Substitutions in a nanobody designed against a pentapeptide repeat-containing protein

The target is a pentapeptide repeat-containing protein from the Parcubacteria group.

Target sequence: MNKKINSKNYKKRFLLSWQFKKCRLELCSFRKTKISSTKFIDCLIKETDFTDADLTDVNFRESDLEKSIFLNTNLSKAKFIGARNYLIDPNKNKITKARFSAPEALALLDFFDIIVE

Starting nanobody, numbered sequentially rather than by an antibody scheme: QVKLQQSGGGLVQPGGSLRLSCAASESISSINVMGWYRQAPGNQRELVATITSRGNILYADSVKGRFTISRDNAKNTVYLQMNNLEPGDTAVYYCNLLDRISPYSQRSYWGQGTQVTVSS

Folding the sequences together gives this model.
Amino acid sequence: MNKKINSKNYKKRFLLSWQFKKCRLELCSFRKTKISSTKFIDCLIKETDFTDADLTDVNFRESDLEKSIFLNTNLSKAKFIGARNYLIDPNKNKITKARFSAPEALALLDFFDIIVE
Amino acid sequence: QVKLQQSGGGLVQPGGSLRLSCAASESISSINVMGWYRQAPGNQRELVATITSRGNILYADSVKGRFTISRDNAKNTVYLQMNNLEPGDTAVYYCNLLDRISPYSQRSYWGQGTQVTVSS
């Protein structure tokens, strides 16, 4: 399109075009990659390595993340609503403003060796 | 595969009490979270109470002071004592287990559900 497009329209269109739905990713590596704002909706993402990756604003909604590795991973604003089988150490990853759902989110407490009454 | 077997539930008058139980069928890891969730018709499943293997407990605000969660680690069983039941507690109650299977993975299991009905 040769018309001028404001930044809002470009950002919205770009975000919607980077989406994987019902995909299978197994034994993959995203080590040290930048895949921020990527959507993985209802995907099988098993045994996949995200070490040192930038996953800012990534969306894992409804995805199965069994045995996938999150180490030194930027998960700021990442979305895990309905995601399952992940285990994310908040002391070894950046999870600022990340969104989780129960029950999986409750495992985060066990990384702090605390007692909640 | 681990299976969660629930027991308890039923029909009770307002102000009454019920006790729910949920047992894992096999050995589970020493680091896990067990809990209770409930779902009324037309609503999303909501948290009721959870307890970690280290003893950390969380209750939904709506049940604090009325419900008590406890666990028996030797039997891999979680319990929910429900006192002073109200009609708003009517729902199917589901047990959940989060079992840490490796340093990078956990697995979630759900019980079959049990109906709790509080009617005057």

All structures and binding outcomes here are computed predictions, and none has been checked by experiment.

Relative to the starting design, V33I with R54N seems to leave predicted complex formation about the same. In CDR1, isoleucine rests against the target's L106 just as valine does. In CDR2, R54 gives up its salt bridge to the target's D113, and the asparagine finds no lasting partner. This suggests that the salt bridge is dispensable, although the substitutions could be offsetting each other. The starting design remains the running best.

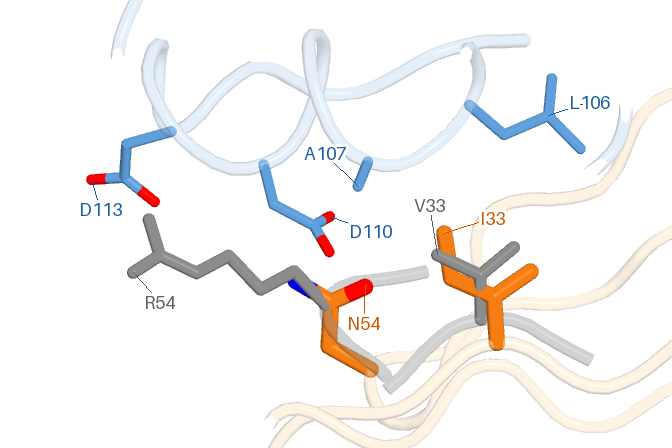
V33I and R54N beside target L106, A107, D110 and D113, with old side chains in gray, new ones in orange and target residues in blue. Only one of the repeated predictions is pictured each time, with dashes for its possible hydrogen bonds; some don't hold up in repeat predictions, and the text doesn't count them.

Where T52S and Q106L are made, the binder's predicted affinity climbs. T52 only grazes the target's D110, whereas S52 hydrogen bonds to it, as does the neighboring S53. In CDR3, the binder's new L106 keeps the backbone pairing with target N85 and trades a hydrogen bond to the Y86 backbone for packing against target Y86 and L87. Either the polar bonds or the added nonpolar contact could explain the gain, which comes even though the binder's Y37 and T50 lose contact. Both substitutions are carried forward.

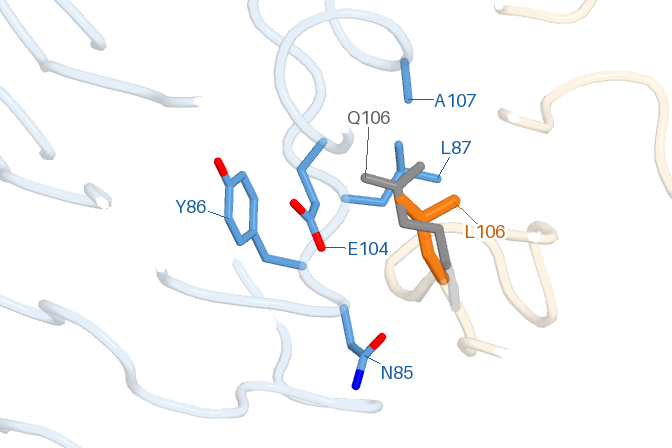
Q106L among target N85, Y86, L87, E104 and A107.

V33I with R54L is evaluated for its effect on binding, and the computed call is favorable. The binder's residue 33 moves from target L106 and A107 to P103 and E104. L54 gives up the salt bridge but lies along target D110, D113 and I115, with its backbone hydrogen bonded to D110. The binder's N56 also gains a bond to D110, so a closer fit of CDR2 may matter more than the charge pair. The variant becomes the running best, with neither substitution isolated as the cause.

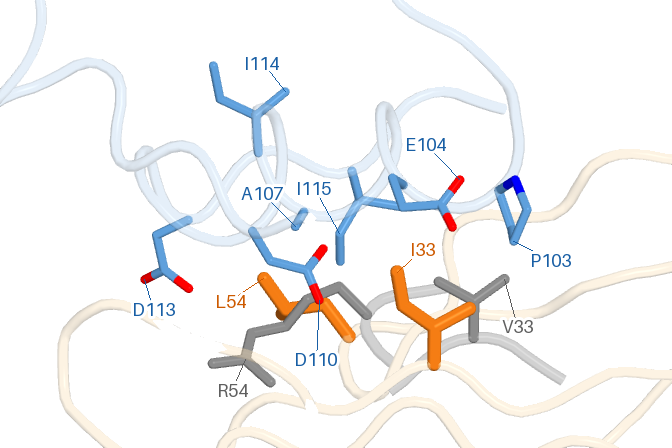
R54L and V33I with target P103, E104, A107, D110, D113, I114 and I115.

The variant with S53G and N56Y is expected to lose affinity for the target. Glycine removes the binder's S53 hydrogen bond to target D110. Tyrosine lies against target L106, L109 and V116, but lacks the bonds that the N56 amide makes to D110 and to the backbone of I114 and V116. The new packing apparently fails to repay those polar losses, and the pair is dropped.

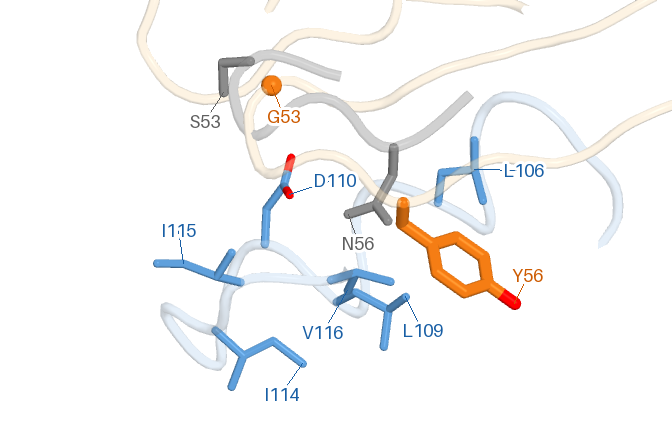
N56Y and S53G near target L106, L109, D110, I114, I115 and V116.

Think of I31S with S108T as a large downgrade to predicted binding. The binder's I31 leans on the ring of target F111, a nonpolar contact that serine does not maintain. At binder position 108, a backbone bond to target E66 gives way to bonds with N85 and E104. The whole nanobody shifts, and its I33 leaves target P103 and E104. Either substitution could be behind the movement, and neither is kept.

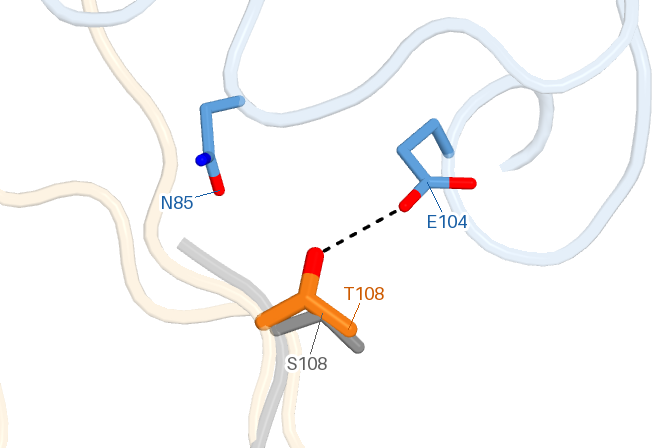
S108T near target N85 and E104, with the old binder superimposed on the new pose.

Our model suggests that R100Q with P103Y, both in the binder's CDR3, severely hinders recognition of the target. In the running best, R100 lies against target L87 and F111, while the proline just brushes L87. The variant cannot be placed reliably, so its contacts are unknown. Proline restricts the backbone, and replacing it may disturb the loop's shape. The running best stands.

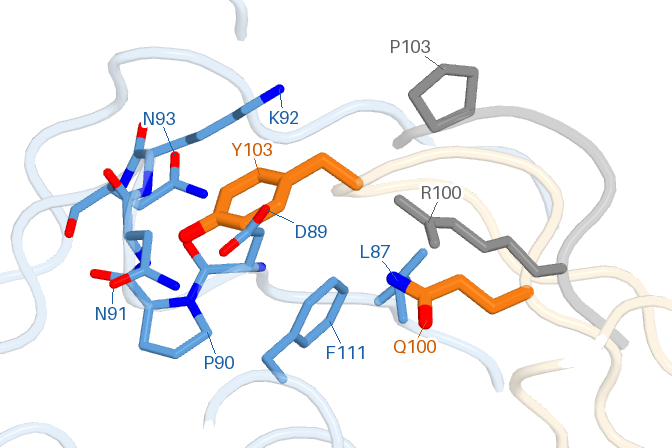
P103Y and R100Q overlaid on the earlier design's pose, near target L87, D89 through N93, and F111.

Relative to the running best, T50I with R100S seems to favor complex formation in the prediction. I50 keeps threonine's contact with target P103 and also reaches target L106, a nonpolar surface well suited to isoleucine. S100 loses the arginine's packing and only skims target L87. Elsewhere, the binder's I33 and N56 gain contact with target L106 and its L98 with target P103, while its S53 loses the bond to D110. Better coverage of this helix plausibly outweighs the losses, and both substitutions join the running best.

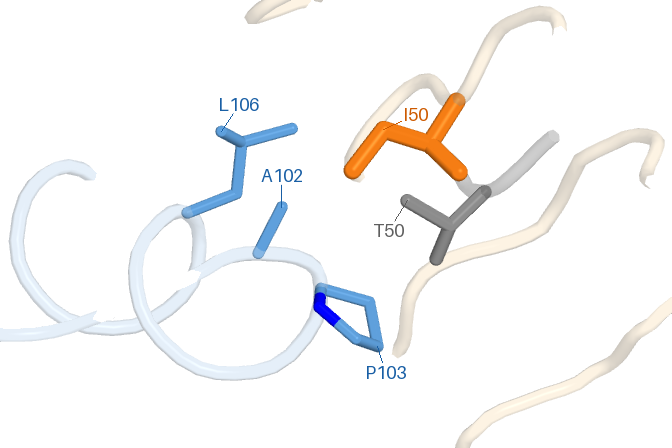
T50I beside target A102, P103 and L106.

Where I57V and L98G are made, predicted affinity falls steeply. The binder's I57 has no consistent contact with the target, but its L98 covers target P103 and E104. No dependable binding pose emerges for the variant. Glycine strips away that side chain and loosens the base of CDR3, making L98G the likelier cause, though it is not tested alone. Both are discarded.

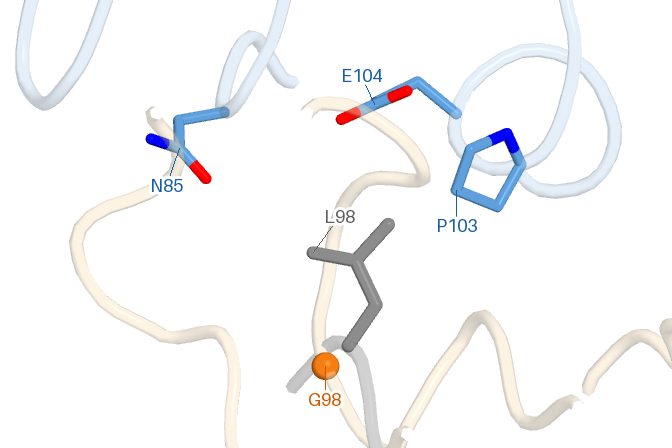
L98G overlaid on the earlier design's pose, with target N85, P103 and E104.

L54G with L106R is evaluated for its effect on binding, and the computed call is strongly unfavorable. The binder's L54 lies along target D110 and D113 through I115, and its L106 nestles among target N85, Y86, L87 and E104. With both leucines gone, the complex has no trustworthy arrangement. Glycine offers no side chain for packing, and arginine may be too long and polar for a partly nonpolar site. Neither is retained.

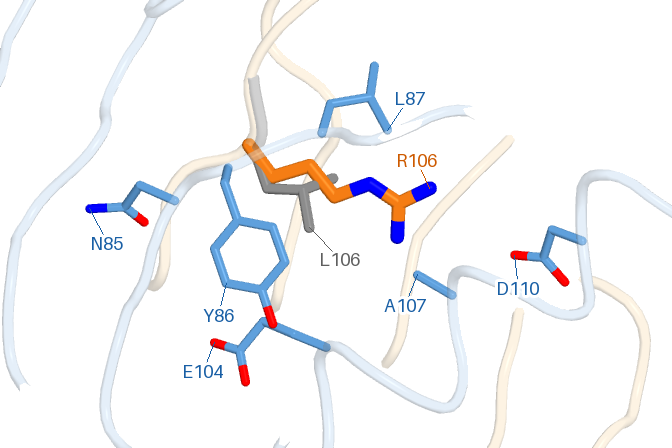
L106R with target N85, Y86, L87, E104, A107 and D110.

The variant with G55L and P103W is predicted to lose much of its affinity. Beforehand, the binder's G55 and P103 make only glancing contact with target I115 and L87, respectively, so lost contacts hardly explain why the variant no longer docks convincingly. Glycine and proline often shape turns, and bulky replacements may distort CDR2 or CDR3. The running best is unchanged.

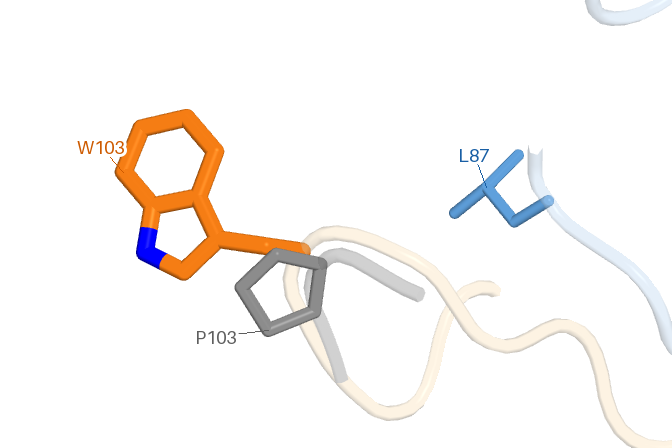
P103W overlaid on the earlier design's pose, next to target L87.

Think of L54D with R107Y as a major downgrade to modelled binding. Aspartate would put a negative charge where the binder's L54 touches the acidic target residues D110 and D113. Tyrosine would remove the salt bridge from the binder's R107 to target E66, although it would also ease the like-charge approach to K67. Repulsion and the lost bridge are only inferences, since the variant has no reliable pose. It is set aside.

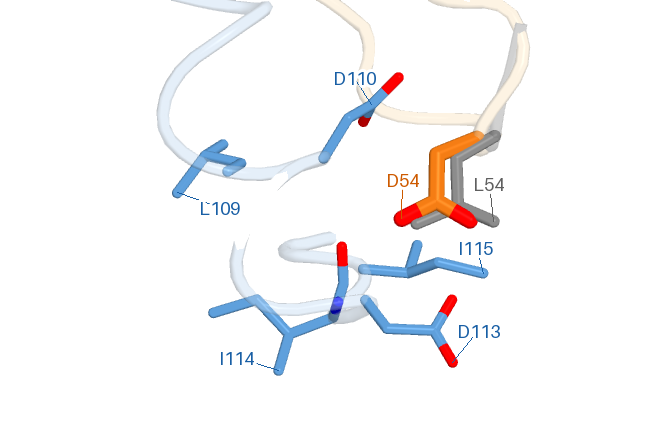
L54D overlaid on the earlier design's pose, among target L109, D110, D113, I114 and I115.

Our model suggests that L54F with S105Y greatly hinders recognition of the target. The binder's small S105 sits against target K67 and hydrogen bonds to the backbone of K67 and N85, while its L54 already fits closely beside target D110. An aromatic ring may be too large at either site, but there is no credible complex to confirm this. Leucine and serine stay.

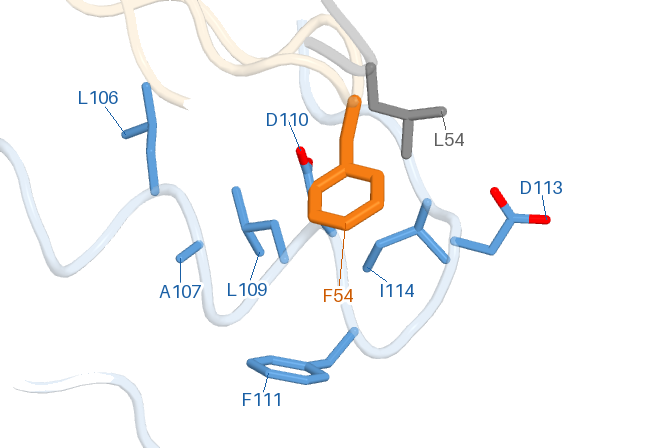
L54F overlaid on the earlier design's pose, near target L106, A107, L109, D110, F111, D113 and I114.

Relative to the running best, I50T with L58F seems to strongly disfavor predicted complex formation. The binder's I50 covers target P103 and L106, and its L58 scarcely reaches target A102. The variant finds no settled position on the target. Earlier designs dock with threonine at position 50, which casts suspicion on the phenylalanine or the combination, though those designs also carry R100. The pair is rejected.

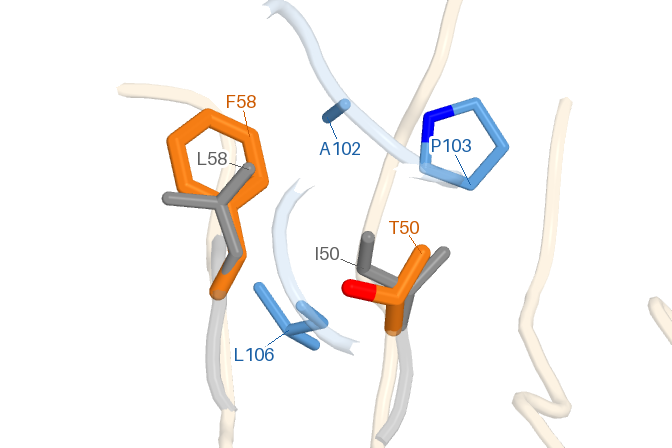
I50T and L58F overlaid on the earlier design's pose, with target A102, P103 and L106.

Where L54S and N56V are made, predicted affinity is roughly preserved. S54 loses the leucine's packing but hydrogen bonds to target D110 and pairs its backbone with that of V116. V56 rests on target L106, L109 and V116 without the asparagine's hydrogen bonds, and the binder's S52 lets go of D110. CDR2 appears to have an alternative grip, with position 54 taking over some of the polar work. With no clear gain, the running best keeps L54 and N56.

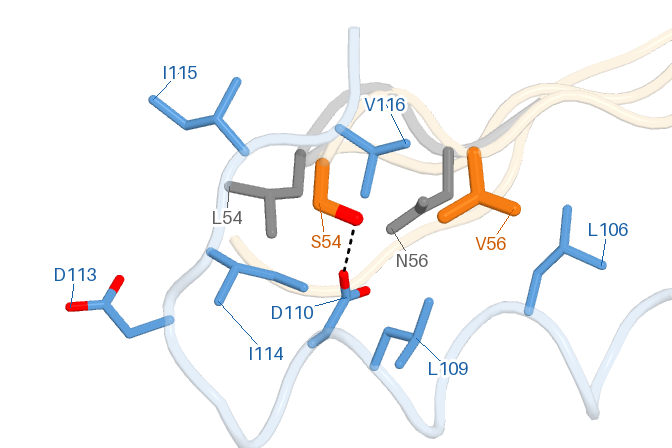
N56V and L54S with target L106, L109, D110 and D113 through V116.

S53N with N56H is evaluated for its effect on binding, and the predicted result is highly unfavorable. The binder's S53 is by now only marginally in touch with target D110, whereas N56 bonds to D110 and to the backbone of I114 and V116. The variant yields no dependable structure of the complex. Histidine, like tyrosine earlier, may fit poorly at position 56, but both arrive alongside a change at 53, so the cause stays open. Neither substitution is kept.

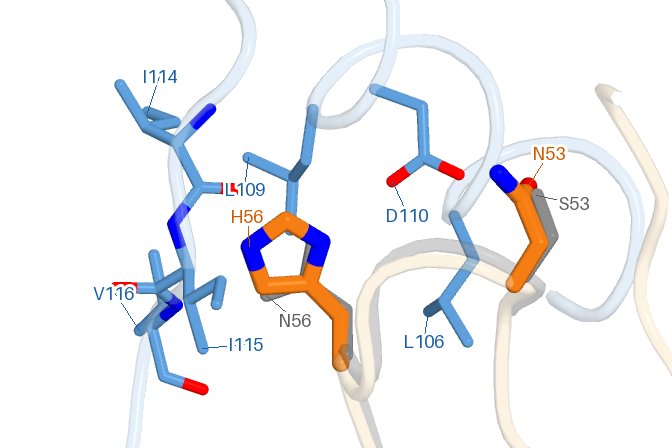
N56H and S53N overlaid on the earlier design's pose, near target L106, L109, D110 and I114 through V116.

The variant with Y104V and S105W is expected to lose a great deal of affinity. The binder's Y104 rests on target I69 and pairs its backbone with L87, while S105 bonds to the target backbone at K67 and N85. Valine has less reach than tyrosine, and tryptophan may crowd the space that serine fits. The new contacts cannot be read because the placement is uncertain, and the running best holds.

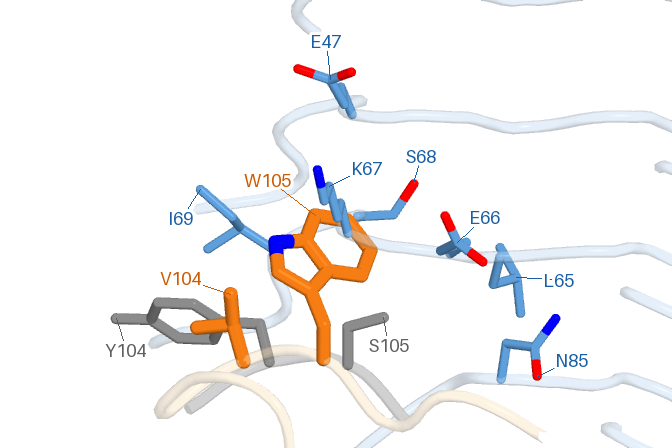
Y104V and S105W overlaid on the earlier design's pose, with target E47, L65 through I69, and N85.

Think of N56V with L106H as a steep downgrade to predicted binding. Valine cannot make the N56 side chain's hydrogen bonds, and histidine brings a polar ring to where the binder's leucine meets target N85, Y86, L87 and E104. No convincing pose results. Valine is tolerated alongside L54S, which points toward L106H, unless V56 depends on that serine. The variant is not adopted.

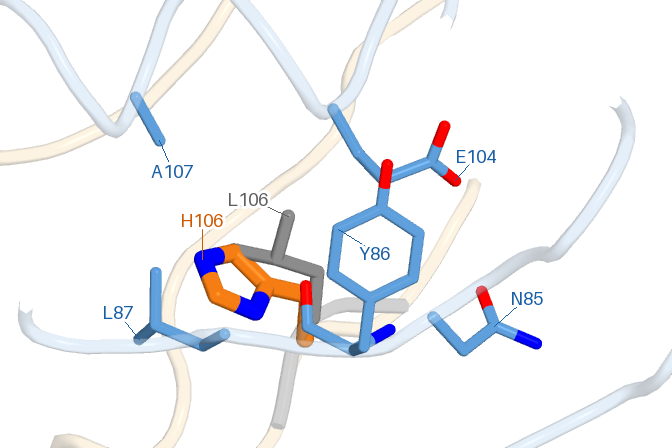
L106H overlaid on the earlier design's pose, among target N85, Y86, L87, E104 and A107.

The best design overall carries V33I, T50I, T52S, R54L, R100S and Q106L. It is predicted to bind far better than the starting nanobody, and its interface is modelled with confidence.

Final sequence: QVKLQQSGGGLVQPGGSLRLSCAASESISSINIMGWYRQAPGNQRELVAIISSLGNILYADSVKGRFTISRDNAKNTVYLQMNNLEPGDTAVYYCNLLDSISPYSLRSYWGQGTQVTVSS

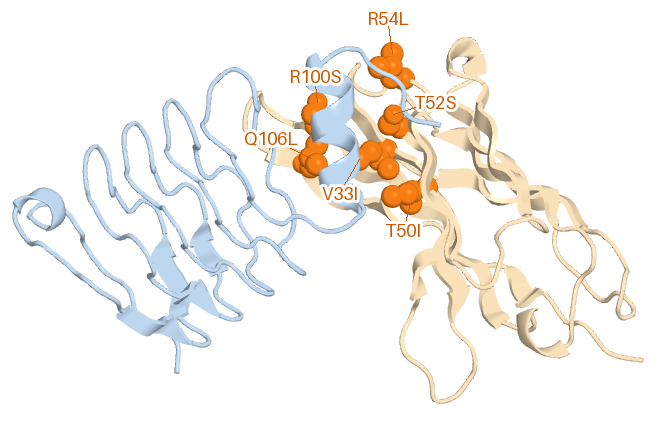
The whole final complex, with the target in pale blue, the binder in pale orange and side chains that differ from the start as orange spheres.

The predictions favor a binder that covers the target's helical face, around P103, L106, A107 and F111, with aliphatic side chains, here I31, I33, I50 and L98. Near target D110 and I114 through V116, they favor compact hydrogen bonding residues such as S52 and N56, with L54 packed alongside. Serine at 54 with valine at 56 does about as well, and a salt bridge to target D113 appears unnecessary. In CDR3, the favored design has an aromatic Y104 on target I69, a small polar S105 against the target backbone, leucine at 106 beside target Y86 and L87, and a positive R107 opposite target E66.

What to avoid is less certain, because the substitutions all come in pairs. The predictions disfavor variants that strip the nonpolar side chain from binder position 31 or 98, replace the binder's G55 or P103 with something bulky, or put rings at 54, 56, 58 or 105. The same goes for variants with arginine or histidine at binder position 106, or with an aspartate at 54 facing the target's own acidic residues.